Interviewer: The target is a DUF86 domain-containing protein from Gammaproteobacteria. Its site is a largely helical surface edged by loops, and the binder is a 67-residue minibinder.

Target sequence: MNTDDLGNNYEPYVLALLEQLEQHISGLDELTDCILTRPLTFNERSAAERSLQVIVESAIGCSKHYLKAINKPVPSEARATIERLYEILALTSTDINDMRGAVGMRNAIIHDYLNLDWKKLEKILRTRKYKQVENYSKTILEKLLKL

Starting binder: MSTREEQAEEKARAIDAASDEESRLFDAVQDDPQDLAAIKEFLALLREFREFQKEFLAFMPELAKLQ

Backbone model:
């Protein structure tokens, strides 16, 4: 009888991050629907920025844990972590350049909030590019669950 | 200061507090993804935050109409 799974059950973690994604994606969808009819208020823009940051940080987080789970080194930089998984997993369902852009967006939100270009973020909302981050994270989380 | 402005400030503070707590609990879950207690606490916060988010998103269009 094999009990070697005692140390690594990722199902509760995967379900929690999926719930986090659902919440923030749902909020971004509603804010995007609002932009189609009126400009966002200051507080609505702040909420969008926060949700965009959260989904990218969640993507980075699950990527680090996937690398740990397959006993691979975890790069110190978020971009390198994600790029490593594209290489290892030969990912094709989400363009690597979309995730490179997502990490750049998150860094801009963190470092240059006062100089943040809302028109670039508004374009990400209008085109629903944030769904590419959701697709990437779901792919990693599904693979993590199958380990 | 109007009552609508006071409500907006209150909702902003609630969202800020929930966001700070989400960040703290997310870090705890990332530190140990096998910690079921941390995951349970994180999930409980997410459900509470969902209610704040629903109220926030419903409130902001009404505030925008007054501008």
């Amino acid at each position: 009888m094999n009990t070697d799974d005692l140390g690594n059950n990722y199902e509760p973690y995967v379900l929690a991050l999926l719930e986090q994604l659902e919440q923030h994606i749902s909020g971004l969808d509603e804010l995007t629907d609002c932009i189609l009819t009126r400009p966002l208020t200051f507080n609505e823009r702040s909420a969008a920025e926060r949700s965009l940051q959260v989904i990218v940080e969640s993507a980075i987080g699950c990527s680090k844990h996937y690398l740990k789970a397959i006993n691979k080194p975890v790069p110190s930089e978020a971009r390198a972590t994600i790029e490593r998984l594209y290489e290892i997993l030969a990912l094709t369902s989400t363009d690597i350049n979309d995730m490179r852009g997502a990490v750049g967006m998150r860094n801009a939100i963190i470092h240059d909030y006062l100089n943040l270009d809302w028109k670039k973020l508004e374009k990400i909302l209008r085109t629903r590019k944030y769904k590419q981050v959701e697709n990437y994270s779901k792919t990693i989380l599904e693979k993590l669950l199958k380990l | 200061m109007s009552t609508r402005e006071e409500q907006a400030e209150e909702k902003a503070r609630a969202i800020d507090a929930a966001s700070d707590e989400e960040s703290r609990l997310f870090d705890a879950v990332q530190d140990d993804p096998q910690d079921l207690a941390a995951i349970k606490e994180f999930l409980a916060l997410l459900r509470e935050f969902r209610e704040f988010q629903k109220e926030f998103l419903a409130f902001m269009p009404e505030l925008a109409k007054l501008q």

What kind of evidence do we have?

Designer: Every structure and binding effect here is computed, not measured. Each candidate makes paired substitutions in the current lead, initially the starting binder, so individual effects can only be inferred.

Interviewer: What happens with Val29Trp and Gln34Thr?

Designer: They are predicted to be severely damaging. In helix 1, valine rests against target Tyr13; tryptophan also reaches Ala16 and Leu17, but binder Gln30 and Phe42 lose packing, which suggests crowding. In the loop, threonine trades glutamine's hydrogen bond to the target Asn9 backbone for contact with Tyr10.

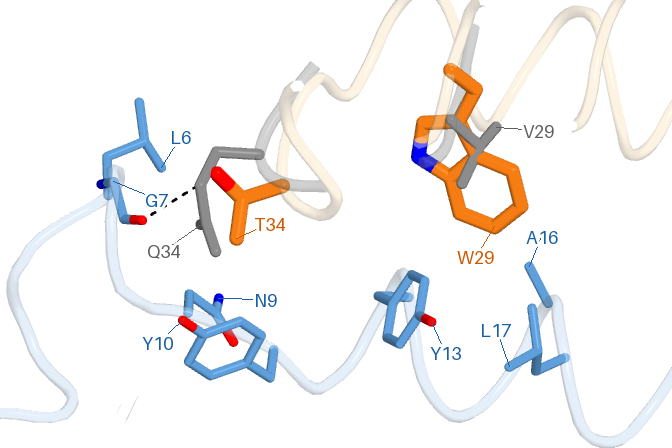
Val29Trp and Gln34Thr (old side chains gray, new orange) with target Asn9, Tyr10, Tyr13, Ala16 and Leu17 (blue). In every panel, a dashed line is a polar contact in that particular model; only those that persist from model to model count as bonds in the text.

Interviewer: And Phe26Pro with Phe42Val?

Designer: These are predicted to destabilize the complex greatly. The original rings cover target Ala16, Gln20, Glu57 and Ser58. The variant cannot be placed reliably, but proline probably disrupts helix 1, and valine offers less packing surface.

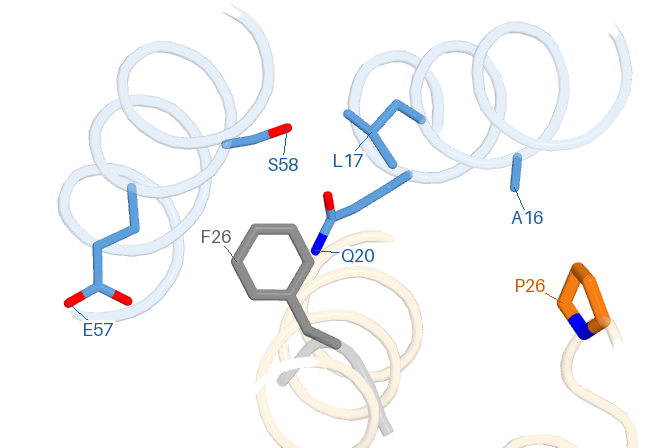
Phe26Pro overlaid on the earlier pose, near target Gln20, Glu57 and Ser58.

Interviewer: What about Ser19Trp and Leu57Arg?

Designer: They are predicted to be tolerated, leaving the current lead in place. Tryptophan stays against target Arg50, as serine does. Arginine replaces leucine's contact with target Leu31 with a salt bridge to Glu30, perhaps an even trade.

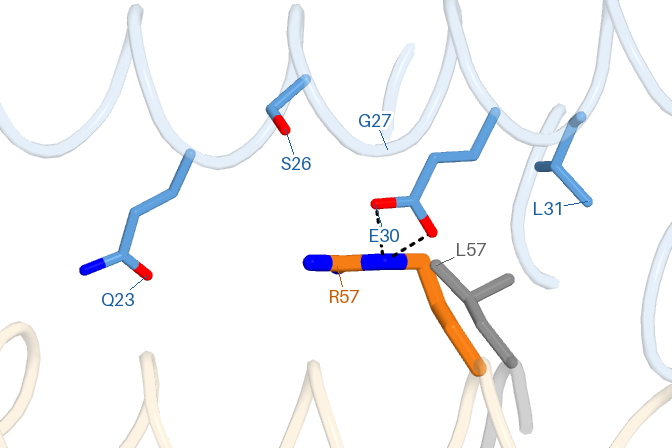
Leu57Arg beside target Glu30 and Leu31.

Interviewer: Phe26Gln with Arg47Asn?

Designer: The prediction is strong destabilization. Glutamine hydrogen-bonds to target Gln20 and Ser58 where the ring used to lie, while asparagine gives up the salt bridge to target Glu19. The new polar bonds apparently cannot repay those losses.

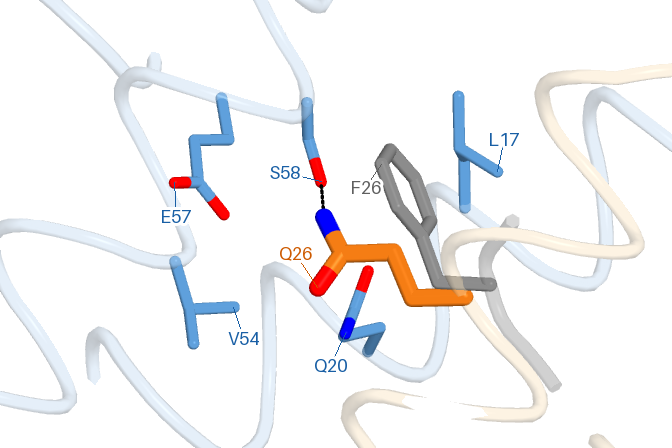
Phe26Gln among target Gln20, Glu57 and Ser58.

Interviewer: How do Glu22Ser and Phe42Tyr fare?

Designer: They are predicted to be highly damaging. Serine seems too short to keep glutamate's hydrogen bonds to target Gln20 and His24. Tyrosine bonds to target Gln20 but leaves Ala16, and the binder shifts position.

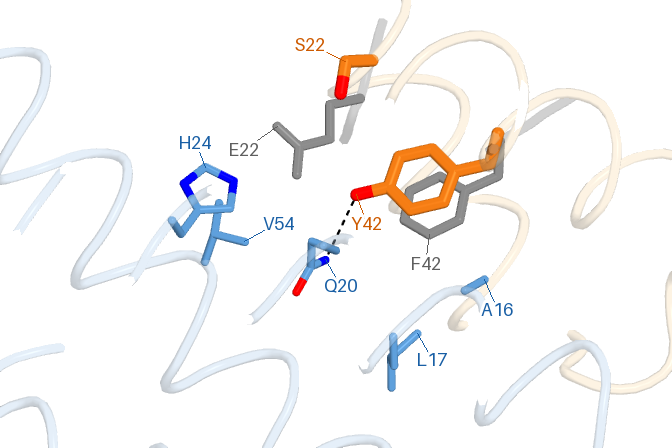
Glu22Ser and Phe42Tyr with target Ala16, Gln20 and His24.

Interviewer: Leu46Tyr and Pro61Ser?

Designer: This helix 2 pair is predicted to destabilize the complex. Leucine lies against target Glu19 and Gln20; tyrosine hydrogen-bonds to target His24 and the Gln20 backbone. Binder Glu22 loses its own bond to that glutamine, possibly through crowding. Position 61 remains at the fringe.

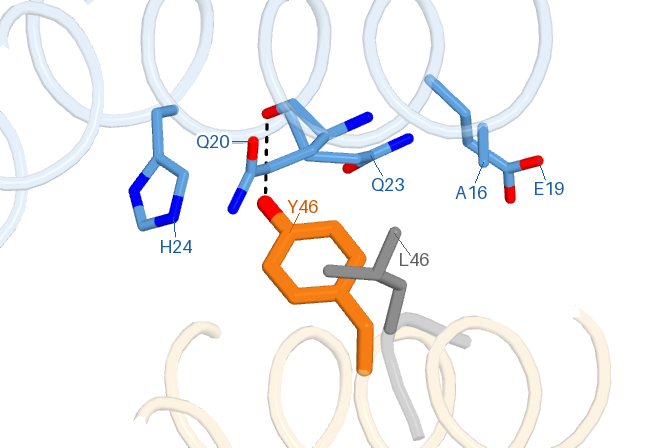
Leu46Tyr near target Gln20, Gln23 and His24.

Interviewer: What of Gln53Glu with Leu57Phe?

Designer: That candidate is predicted to be damaging. Leucine's packing against target Glu30 and Leu31 disappears, as does glutamine's glancing contact, and neither replacement settles on the target. The rigid ring may fit poorly here.

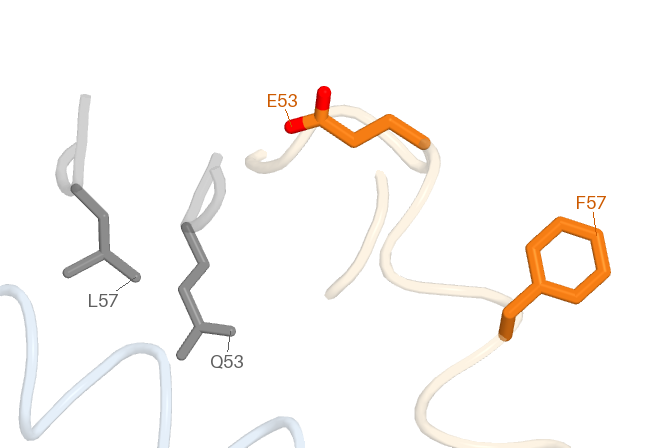
Gln53Glu and Leu57Phe, with the old binder overlaid on the new pose.

Interviewer: And Phe42Tyr with Arg50His?

Designer: Severe destabilization is predicted. Tyrosine again bonds to target Gln20 and abandons Ala16, suggesting that its hydroxyl pulls the ring out of place. Histidine touches target Gln23 but lacks arginine's salt bridge to Glu19.

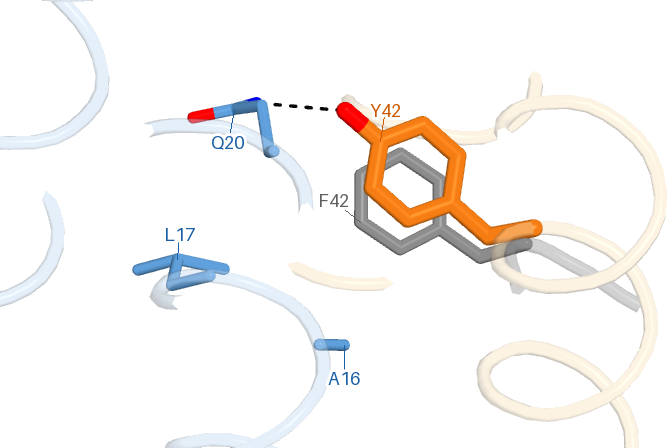
Phe42Tyr with target Ala16, Leu17 and Gln20.

Interviewer: Gln30Met and Met60Thr?

Designer: They are predicted to be very damaging. Methionine at 30 keeps the packing and adds target Leu17, but cannot reproduce glutamine's hydrogen bond to Tyr13. At 60, the shorter threonine loses contact with target Glu44.

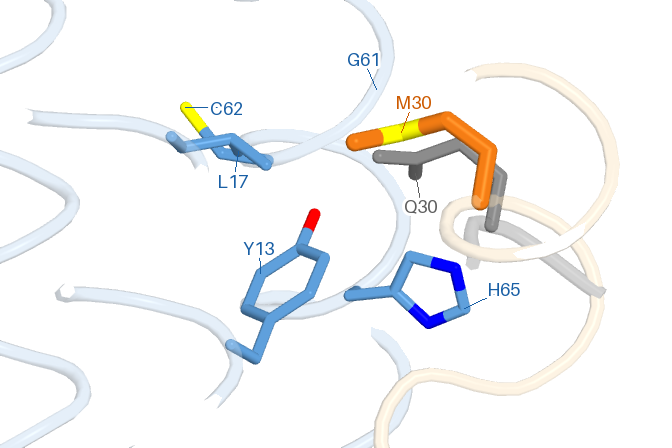
Gln30Met among target Tyr13, Leu17, Gly61 and His65.

Interviewer: What about Ala14Lys and Leu43Val?

Designer: They are predicted to be advantageous, and this candidate becomes the current lead. Position 14 makes no lasting contact either way. Valine keeps leucine's contact with target Ala16 but releases Glu19, and binder Gln53 gains a hydrogen bond to the target Gln23 backbone. A smaller side chain may let helix 2 settle better.

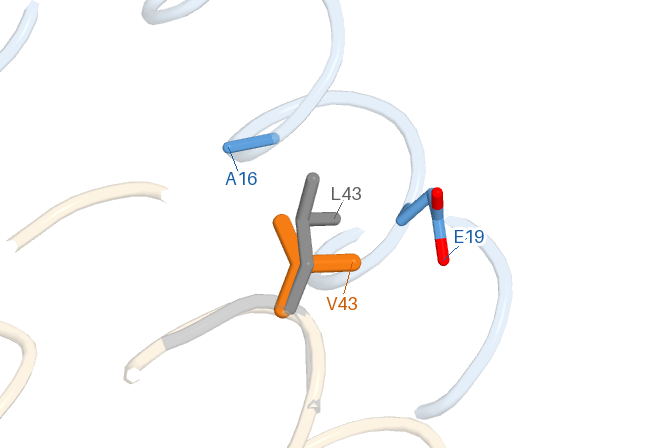
Leu43Val beside target Ala16 and Glu19.

Interviewer: Glu9Asp with Gln34Gly?

Designer: These are predicted to be tolerated, but are not kept. Neither acid at 9 engages the target. Glycine drops glutamine's contacts with target Asn8 and Asn9, so those appear dispensable.

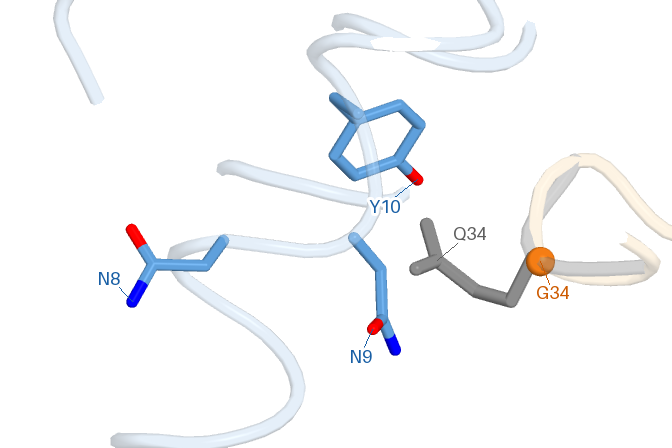
Gln34Gly near target Asn8, Asn9 and Tyr10.

Interviewer: Ser19Tyr and Met60Lys?

Designer: The pair is predicted to destabilize the complex. Tyrosine preserves serine's contacts with target Arg50. Lysine, despite its complementary charge, loses methionine's contact with target Glu44, and binder Phe56 also leaves that glutamate.

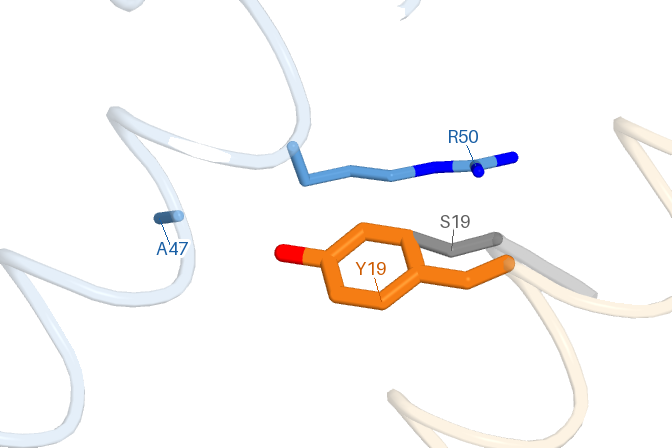
Ser19Tyr with target Ala47 and Arg50.

Interviewer: How about Glu9Lys with Gln30Ile?

Designer: They are predicted to be severely damaging. Position 9 stays clear of the target. Isoleucine still lies against target Tyr13 and Gly61, but the hydrogen bonds to them and to His65 vanish. Hydrophobic contact alone seems insufficient here.

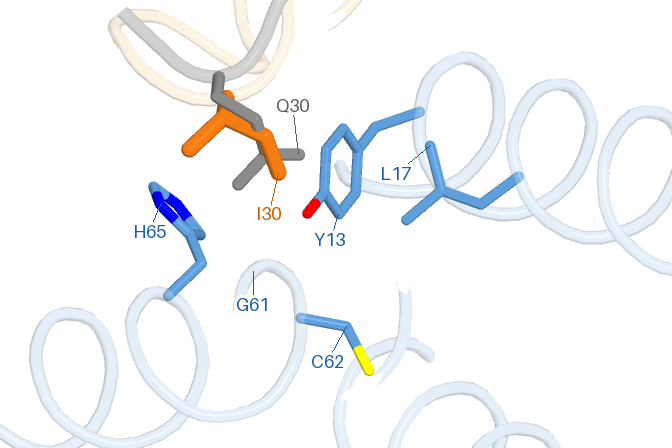
Gln30Ile among target Tyr13, Gly61 and His65.

Interviewer: And Met60Glu with Pro61Lys?

Designer: They are predicted to stabilize the complex, and both join the current lead. Where methionine simply rests on target Glu44, glutamate adds hydrogen bonds to Thr41 and Asn43, despite the nearby like charge. Lysine reaches target Cys34, whereas proline only grazes the surface. Binder Glu9 also gains a bond to target Asn43. Either substitution could contribute.

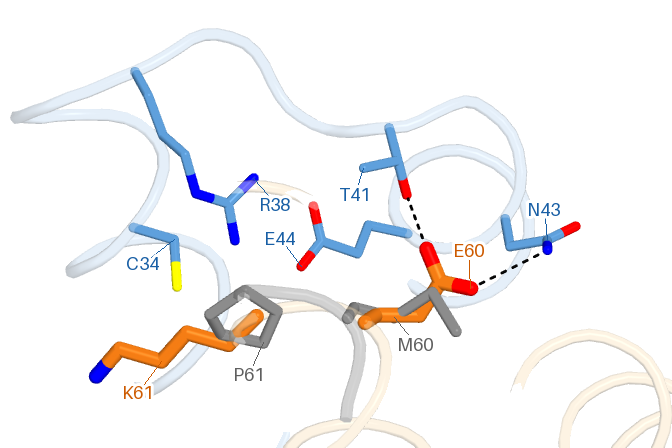
Met60Glu and Pro61Lys with target Cys34, Thr41, Asn43 and Glu44.

Interviewer: Ala12Phe and Phe49Trp?

Designer: The predicted effect is neutral, so neither is kept. Phenylalanine extends alanine's contact with target Asn43 to Ser46, while tryptophan covers target Gln23 and His24 as the old ring does. Extra bulk appears to add little.

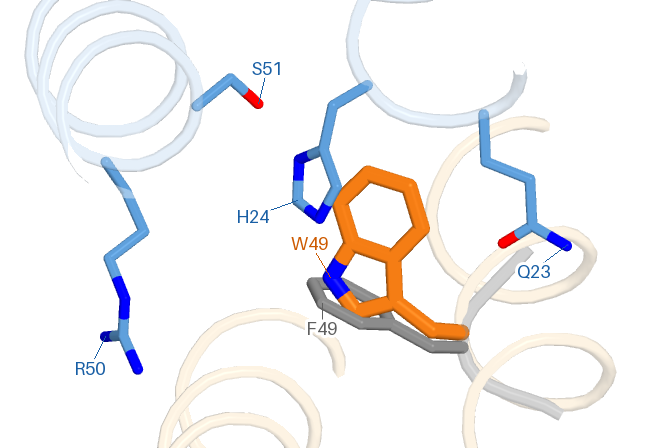
Phe49Trp beside target Gln23 and His24.

Interviewer: What if Ala12Phe comes with Ser23Ala?

Designer: That is also predicted to be tolerated, and the current lead stays. The ring again meets target Asn43 and Ser46, but binder Glu60 loses its packing on that asparagine, possibly offsetting the gain. Position 23 has no stable partner before or after.

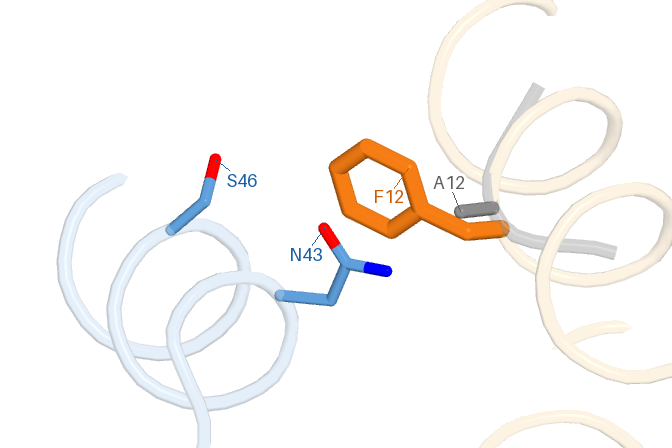
Ala12Phe near target Asn43 and Ser46.

Interviewer: Arg50Gly with Glu60Arg?

Designer: They are predicted to destabilize the complex sharply. Glycine removes the salt bridge that binder Arg50 now makes with target Glu22, and may loosen helix 2. Arginine at 60 pairs with target Glu44, but forfeits the bonds to Thr41 and Asn43 and approaches the target's positive Arg38.

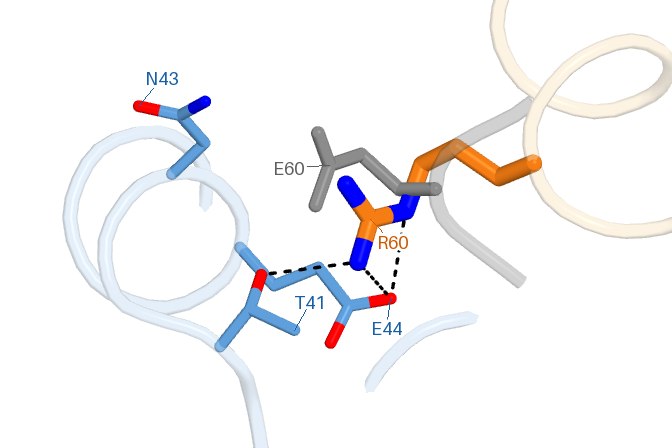
Glu60Arg with target Thr41, Asn43 and Glu44.

Interviewer: Which design comes out best overall?

Designer: The one carrying Ala14Lys, Leu43Val, Met60Glu and Pro61Lys. It is predicted to be advantageous relative to the start, with a confidently modelled interface.

Its sequence is: MSTREEQAEEKARKIDAASDEESRLFDAVQDDPQDLAAIKEFVALLREFREFQKEFLAFEKELAKLQ

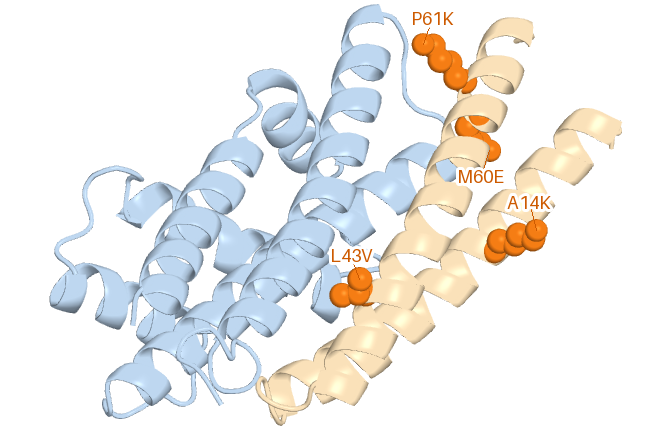
The final complex, with the target pale blue, the binder pale orange and the substituted side chains as orange spheres.

Interviewer: So what does this target want from a binder?

Designer: Bearing in mind that the substitutions come in pairs, the predictions favor phenylalanines at binder positions 26 and 42 around target Gln20, with leucines at 46 and 57 and perhaps a compact valine at 43. They also favor specific polar partners: binder Gln30 for target Tyr13, binder Glu22 for target Gln20 and His24, and binder Glu60, alongside Lys61, for target Thr41 and Asn43. Binder Arg47 and Arg50 complement target Glu19 and Glu22.

Binder positions 12 and 34 appear more forgiving. The predictions argue against proline or glutamine at 26, tyrosine at 42 or 46, tryptophan at 29, hydrophobic replacements at 30 and positive charge at 60.